Scientist: How does a small helical binder grip a site where greasy side chains lie among glutamines and glutamates, covering the former without stranding the latter? The target is a DUF4168 domain-containing protein from Marinilabiliaceae.

Its sequence is: MSFTRNQIQKVLASAFMFAFVAMTTNAQQFDMQMPQEQASFSEDQIDQFVNTVVKVIPIQEAAEEKMIDKIEEEGMDLETFNAIATQLQTTGDVQGVDEAEITKFQTISQSLQQIQMEIQSDVMEAIQEEGMDLDLYQGIMAAYQSDPVVRQQIDERLGQMQ

The starting 64-residue minibinder is: SNRIKYILYFQYIQNELIQGNLDKAKEIFEEFYEEVEEEDDDEEDKKLAEALLSMAAVPIIAAQ

Computed backbone of the complex, before any changes:
């Protein structure tokens, strides 16, 4: 039995639309500027990013443990949940699952979204506590993924903090 | 360990979603998904990657 994206998206979109509206309303305090397009950042900017990320990582890690526990508590293993979620996103439908599993996936997904909304508030608070400009934070985050020099600068500093 | 890299990919996606940048979030998700498939992670990092990919996919699905 297979389920199409339309059947699953209607339930998820309705629930997540309300959750995103609440999250967006709370995020309206942030003054979001376009990141400057530049090849490098100062050492002070990289250090500030690293100090911030050191706070963000344990917040996200604790949330991940909580989310895995929630999936398993509801009677689905993580591999099955991941297969459903990634198939829906990448191909638009999911195969080899029955109606009970899809219902469980939808219920779990709503709970995980609530957990992520709560911890993302904690993440934003950590960024603010470091006094880091959010546009700078996003710019360095983007560069971490695409610029091997920036990635090495950050990875070296994070490795020193072990 | 790819733990930090995966957490930062996930946070990058969340911040784009909060800003309403769905097309960008989908682009980053595809890069994240491909990175995870290419890596030969141990069991702990694989579990982390699966959790983060699932949590990233859910709000992207809902917003489409």
């Amino acid at each position: 039995m297979s389920f199409t994206r339309n059947q699953i998206q209607k339930v998820l979109a309705s629930a997540f639309m309300f959750a995103f509206v609440a999250m967006t309303t709370n995020a309206q305090q942030f003054d979001m500027q376009m990141p400057q397009e530049q090849a490098s950042f100062s050492e002070d900017q990289i250090d500030q990013f690293v100090n911030t990320v050191v706070k963000v990582i344990p917040i996200q890690e604790a949330a991940e443990e909580k989310m895995i526990d929630k999936i398993e508590e509801e009677g689905m293993d993580l591999e099955t949940f991941n297969a459903i979620a990634t198939q829906l996103q990448t191909t638009g439908d999911v195969q080899g699952v029955d109606e009970a599993e899809i219902t469980k996936f939808q219920t779990i997904s709503q709970s995980l979204q609530q957990i992520q909304m709560e911890i993302q508030s904690d993440v934003m608070e950590a960024i603010q506590e470091e006094g880091m400009d959010l546009d700078l934070y996003q710019g360095i985050m983007a560069a971490y993924q695409s610029d091997p020099v920036v990635r090495q600068q950050i990875d070296e500093r994070l490795g020193q903090m072990q | 360990s790819n733990r930090i890299k995966y957490i930062l990919y996930f946070q990058y996606i969340q911040n784009e979603l909060i800003q309403g940048n769905l097309d960008k979030a989908k682009e980053i998700f595809e890069e994240f998904y491909e990175e995870v498939e290419e890596e030969d992670d141990d069991e702990e990092d694989k579990k982390l990657a699966e959790a983060l990919l699932s949590m990233a996919a859910v709000p992207i699905i809902a917003a489409q």

Colleague: Every structure and binding outcome here is computed, not measured. Mutations are always in the binder, and the residues they touch belong to the target. Each design is compared with the best so far, the parent sequence.

Scientist: Binder Gln11 touches Val56 and Val123 and hydrogen-bonds to Gln60 and Gln120; Ala57 rests against Ala85 and Gln89. Is binding worse or better with glutamine 11 to alanine and alanine 57 to serine?

Colleague: Far worse, by prediction. Both replacements only graze the target. Alanine may leave a gap, or serine's hydroxyl may fit poorly; their effects aren't separable.

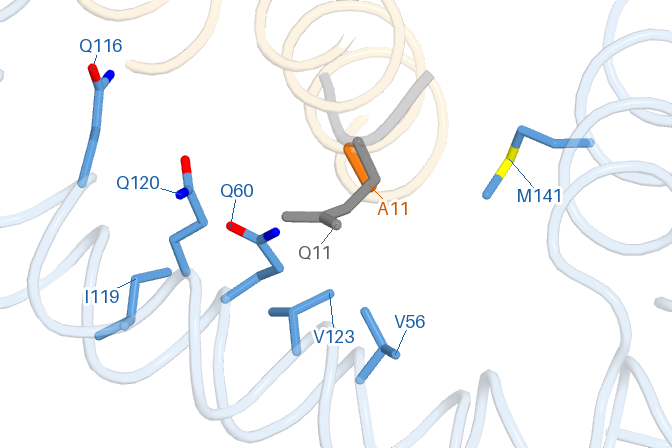
Glutamine 11 to alanine near target Val56, Gln60 and Gln120, with the old side chain gray, the new orange and target residues blue. The close-ups each come from a single predicted structure, whose polar contacts are dashed; the description keeps to bonds found in a majority of the models.

Scientist: Tyr12 meets Met141, Ala142 and Gln145, Gln19 grazes Gln138, and Lys46 has no lasting contact. Would tyrosine 12 to methionine, glutamine 19 to lysine and lysine 46 to arginine help or hurt?

Colleague: They are predicted to help, and all enter the parent sequence. Met12 trades Ala142 for Tyr144, while the other two hardly engage. Flexible methionine may settle better than a rigid ring, though its contribution isn't isolated.

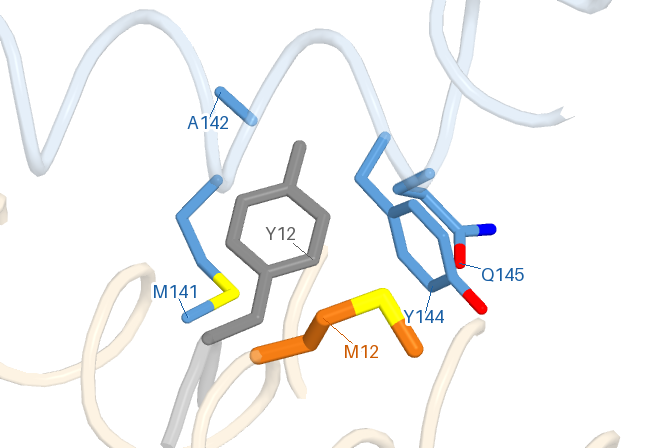
Tyrosine 12 to methionine beside target Met141, Tyr144 and Gln145.

Scientist: Phe10 lies against Gln60 and Gln116; Ser54, in helix 3, touches Phe81 and hydrogen-bonds to Asn82. Do phenylalanine 10 to tyrosine and serine 54 to glycine make a weaker or stronger partner?

Colleague: Weaker, the prediction suggests. Tyr10 gains a hydrogen bond to Gln116, but Gly54 loses Phe81 and bonds to Asn82 through its backbone. Glycine may also loosen the helix.

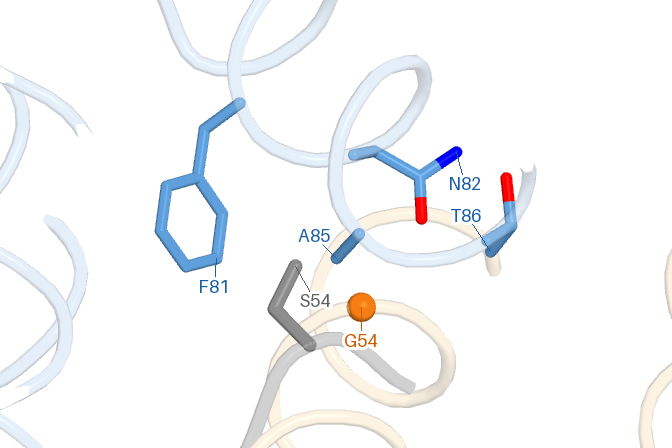
Serine 54 to glycine beside target Phe81 and Asn82.

Scientist: Ile18 contacts Ala27 and Gln120. What is the expected outcome of isoleucine 18 to asparagine with serine 54 to glycine?

Colleague: Probably greatly diminished binding. Asn18 contacts Met23 instead, and Gly54 again loses Phe81. Glycine is the shared suspect, but the contacts don't explain the larger drop.

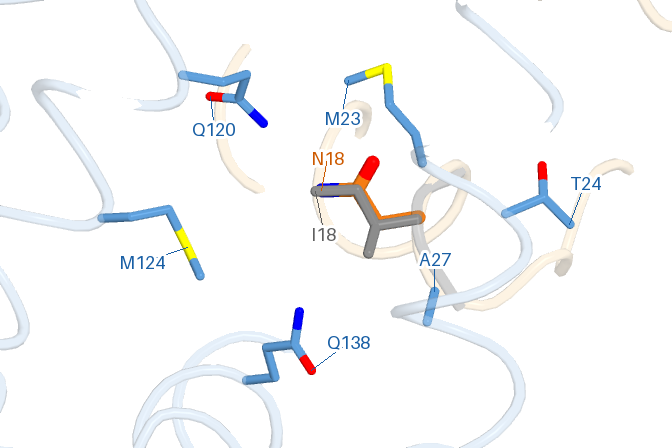
Isoleucine 18 to asparagine near target Met23, Ala27 and Gln120.

Scientist: Leu8 nestles against Val53 and Tyr144, and Ala57 against Ala85. Is binding worse or better with leucine 8 to arginine and alanine 57 to lysine?

Colleague: Predicted to be far worse, with no reliable placement of the binder. Long, charged side chains presumably suit these nonpolar spots badly.

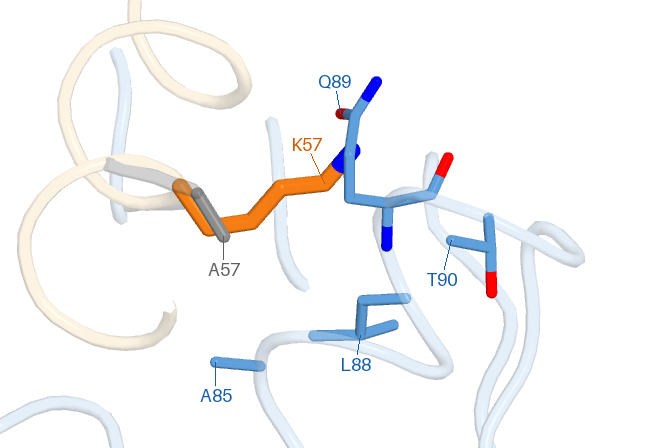
Alanine 57 to lysine, overlaid on the parent's pose near target Ala85 and Gln89.

Scientist: Met55 touches Met67, and Pro59 just reaches Gln113. Would methionine 55 to threonine and proline 59 to leucine help or hurt?

Colleague: Help, as modelled, so both join the parent sequence. Thr55 keeps Met67 and hydrogen-bonds to Glu64; Leu59 lies against Gln113 and Gln116. Replacing proline, which lacks a backbone amide hydrogen, may also steady helix 3. Either mutation could be responsible.

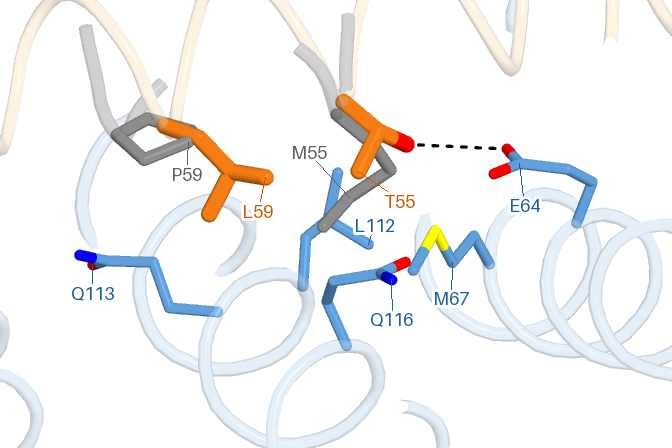
Methionine 55 to threonine and proline 59 to leucine near target Glu64, Met67 and Gln113.

Scientist: Glu50 contacts Leu78 and Asn82, Leu53 brushes Asn82 and Thr86, and Ala63 brushes Phe16. Do glutamate 50 to leucine, leucine 53 to isoleucine and alanine 63 to serine make a weaker or stronger partner?

Colleague: Apparently neither, by prediction, so the parent sequence stays. Leu50 keeps both neighbours, adding a backbone hydrogen bond to Asn82. The others remain peripheral, probably contributing little.

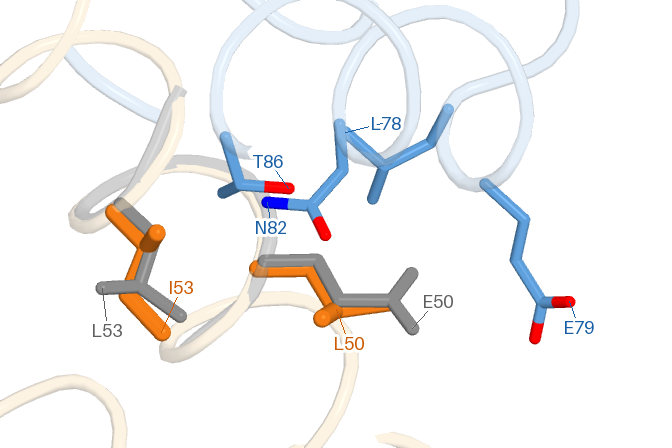
Glutamate 50 to leucine and leucine 53 to isoleucine near target Leu78, Asn82 and Thr86.

Scientist: With Leu8 against Val53 and Tyr144, and Phe10 against Gln60 and Gln116, what is expected of leucine 8 to phenylalanine and phenylalanine 10 to tyrosine?

Colleague: Probably unchanged binding. Phe8 additionally reaches Phe49, Ile57 and Met141, and Tyr10 hydrogen-bonds to Gln116. Binder Met12 loses Tyr144, however, so gains and losses may cancel.

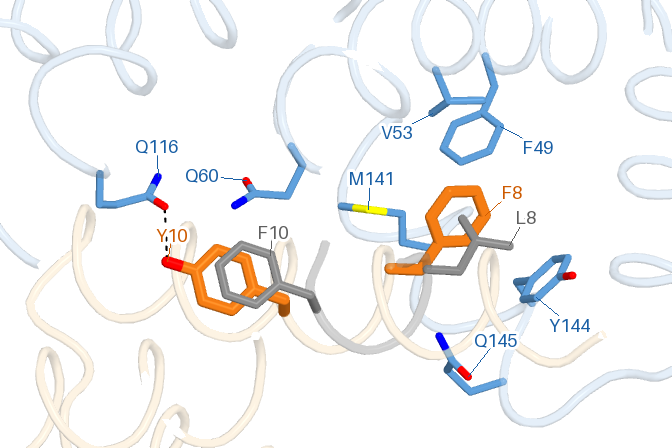
Leucine 8 to phenylalanine and phenylalanine 10 to tyrosine near target Phe49, Gln116 and Tyr144.

Scientist: Asn15 touches Met141 and hydrogen-bonds to Gln138's backbone; Ile18 now skims Gln120 and Gln138. Is binding worse or better with asparagine 15 to alanine and isoleucine 18 to asparagine?

Colleague: Neither; predicted binding is about unchanged. Ala15 still touches Gln138 without the hydrogen bond, suggesting that bond is dispensable. Asn18 remains marginal.

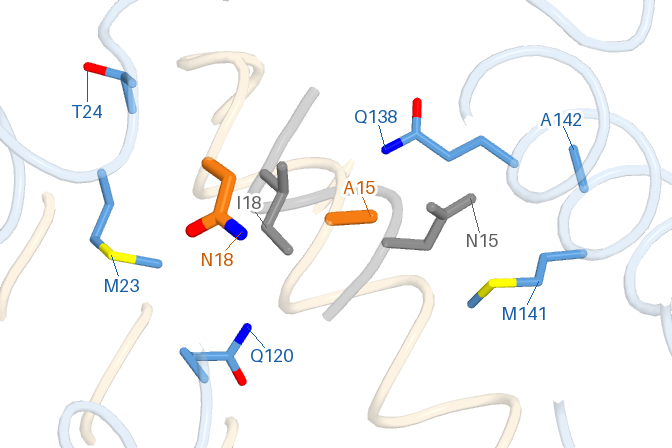
Asparagine 15 to alanine and isoleucine 18 to asparagine near target Gln120 and Gln138.

Scientist: Glu16 grazes Ala142, Lys24 grazes Gln145, and Ser54 holds Phe81 and Asn82. Would glutamate 16 to aspartate, lysine 24 to methionine and serine 54 to aspartate help or hurt?

Colleague: Hurt badly, in the prediction, and the binder shifts. Asp16 hydrogen-bonds to Gln145, but Asp54 meets Phe81 and Asn82 without serine's hydrogen bond. Burying its charge may be costly.

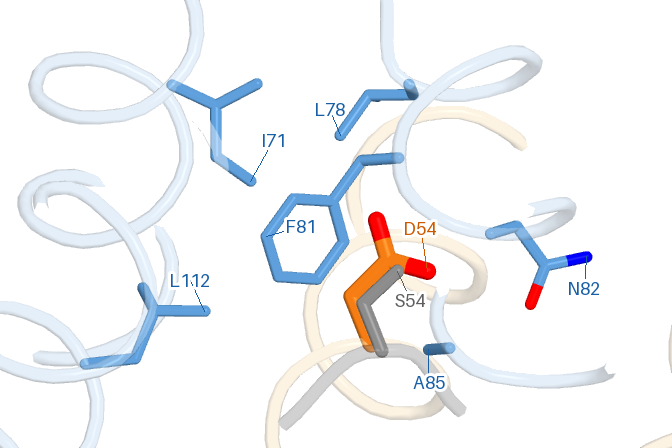
Serine 54 to aspartate beside target Phe81 and Asn82.

Scientist: Ala51 sits against Glu64 and Ile68, and Ala57 against Ala85 and Gln89. Do alanine 51 to lysine and alanine 57 to methionine make a weaker or stronger partner?

Colleague: Much weaker, as computed. The binder moves: Lys51 retains only Glu64, Met57 meets Leu12 instead, and binder Phe10 loses both glutamine partners. One or both replacements probably lack room.

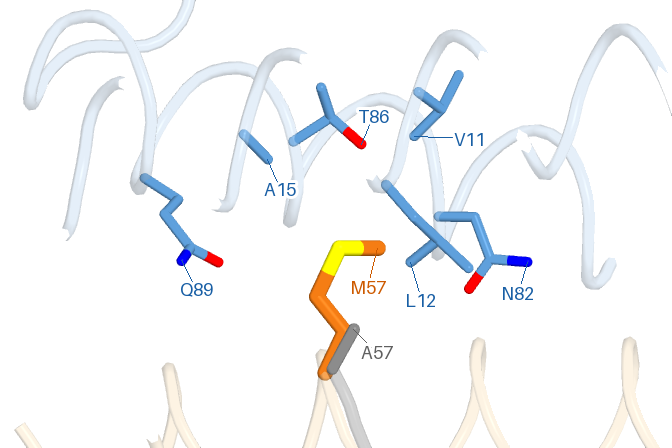
Alanine 57 to methionine near target Leu12 and Gln89, with the old binder overlaid on the new pose.

Scientist: Terminal Gln64 hydrogen-bonds to Gln89 and, through its backbone, Gln9. What is expected of glutamine 64 to serine, with leucine 8 to phenylalanine beside target Val53 and Tyr144?

Colleague: Probably unchanged binding. Ser64 keeps only the backbone bond. Phe8 again reaches further while binder Met12 loses contacts, perhaps merely redistributing the packing.

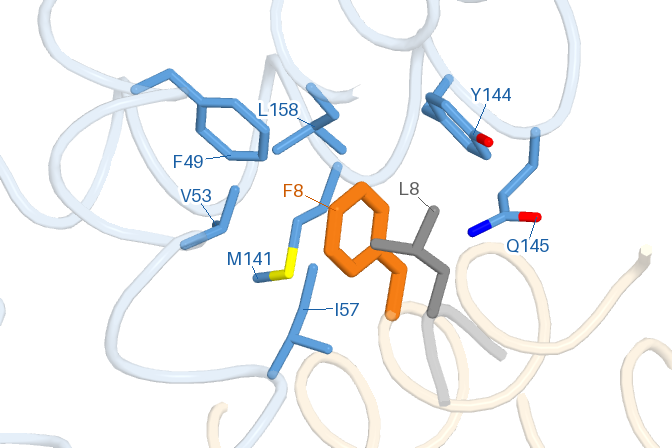
Leucine 8 to phenylalanine among target Phe49, Val53 and Tyr144.

Scientist: Tyr33, in helix 2, touches Thr86. Is binding worse or better with tyrosine 33 to methionine alongside glutamine 64 to serine?

Colleague: Neither, by prediction. Met33 touches Thr86 and Thr90, while Ser64 hydrogen-bonds to Arg5 in place of Gln89. These positions seem to accept alternatives.

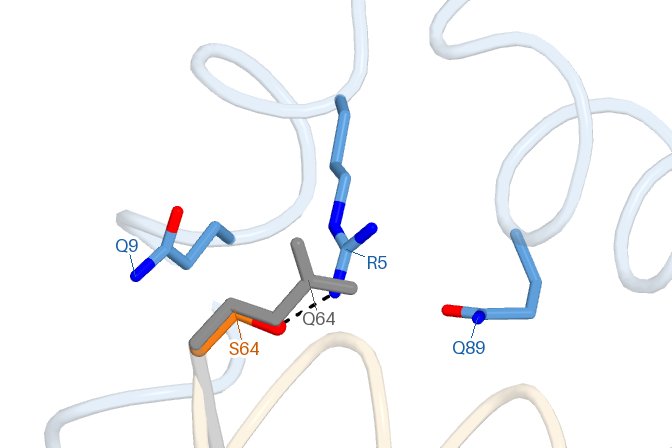
Glutamine 64 to serine near target Arg5, Gln9 and Gln89.

Scientist: Gln14 hydrogen-bonds to Gln120, Ser54 holds Phe81 and Asn82, and Val58 touches Phe81, Ser109 and Gln113. Would glutamine 14 to leucine, serine 54 to histidine and valine 58 to serine help or hurt?

Colleague: They are predicted to hurt greatly. Leu14 meets Gln116, His54 hydrogen-bonds to Asn82 and Thr86 but loses Phe81, and Ser58 keeps only Phe81. Polar bonds may not repay the lost packing.

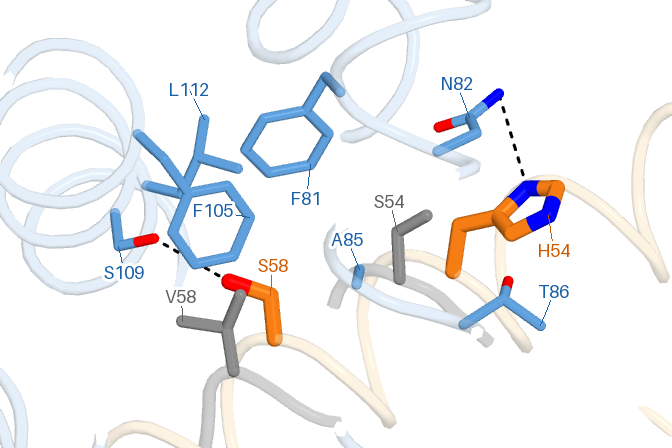
Serine 54 to histidine and valine 58 to serine near target Phe81, Asn82 and Ser109.

Scientist: Given Ser54's bond to Asn82 and Gln64's to Gln9 and Gln89, do serine 54 to asparagine and glutamine 64 to lysine make a weaker or stronger partner?

Colleague: Far weaker, it appears from the prediction. Asn54 touches Phe81 and Asn82 without the hydrogen bond, and Lys64 disengages. Asparagine may be too bulky, though lysine could share the blame.

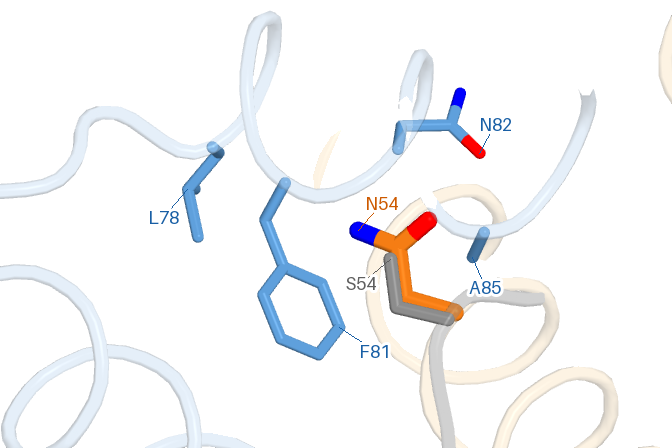
Serine 54 to asparagine beside target Phe81 and Asn82.

Scientist: With Phe10 against Gln60 and Gln116, and Gln14 bonded to Gln120, what is expected of phenylalanine 10 to tyrosine and glutamine 14 to valine?

Colleague: Probably unchanged binding. Tyr10 adds a hydrogen bond to Gln116, while Val14 forfeits the one to Gln120. Perhaps neither is worth much when water can substitute.

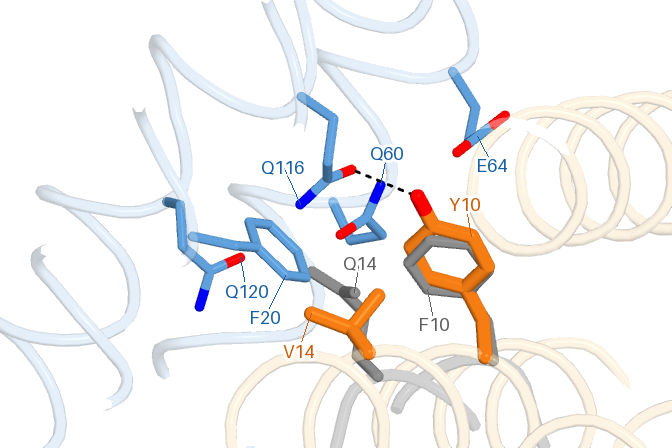
Phenylalanine 10 to tyrosine and glutamine 14 to valine near target Gln116 and Gln120.

Scientist: Gln11 touches Val56 and Met141 and hydrogen-bonds to Gln60; Glu50 meets Leu78 and Asn82. Is binding worse or better with glutamine 11 to valine and glutamate 50 to serine?

Colleague: Neither, as modelled. Val11 retains only Met141; Ser50 keeps both neighbours and adds a backbone bond to Asn82. Some bulk at position 11 may suffice without a hydrogen bond.

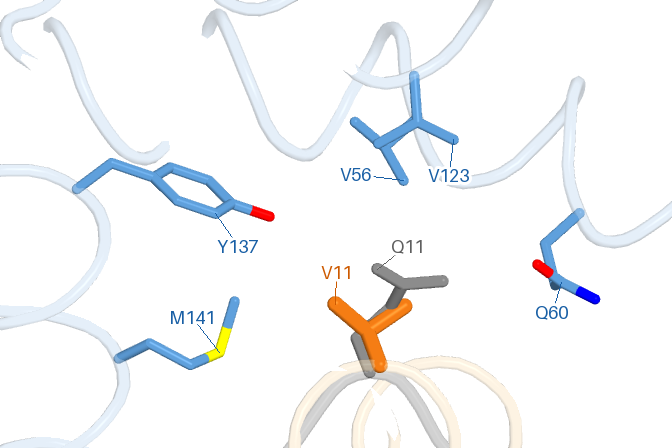
Glutamine 11 to valine near target Val56, Gln60 and Met141.

Scientist: Which design comes out best overall?

Colleague: The one carrying tyrosine 12 to methionine, glutamine 19 to lysine, lysine 46 to arginine, methionine 55 to threonine and proline 59 to leucine. It is predicted to bind better than the start, with a confidently modelled interface.

Its sequence is: SNRIKYILYFQMIQNELIKGNLDKAKEIFEEFYEEVEEEDDDEEDRKLAEALLSTAAVLIIAAQ

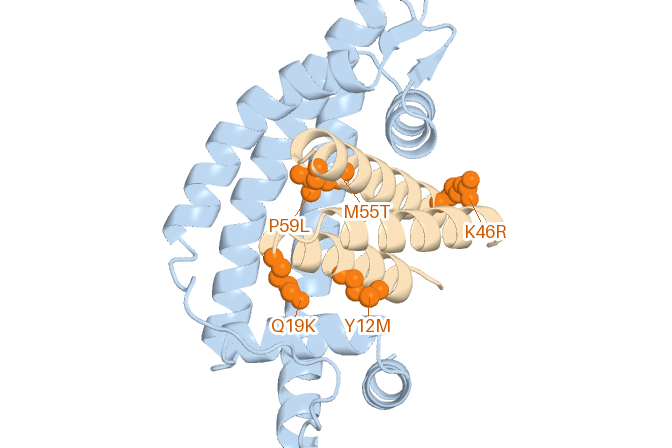
The final complex, with the target pale blue, the binder pale orange and mutated side chains as orange spheres.

Scientist: So what does this target want from a binder?

Colleague: The predictions favor close packing by helices 1 and 3. In helix 1, that means leucine or phenylalanine at 8 against target Val53 and Tyr144, an aromatic ring at 10 against Gln60 and Gln116, and probably methionine at 12 beside Met141.

In helix 3, they favor serine at 54, which both touches target Phe81 and hydrogen-bonds to Asn82, along with alanines at 51 and 57 and valine at 58. Threonine at 55, bonding to Glu64, is favored together with leucine at 59 against Gln113 and Gln116. Binder positions 15, 33 and 50 look more forgiving.

They argue against charge at 8, bulk at 51 or 57, proline at 59, and glycine or larger side chains at 54, although each warning rests on mutations made in combination. Extra contacts or hydrogen bonds alone don't ensure better predicted binding.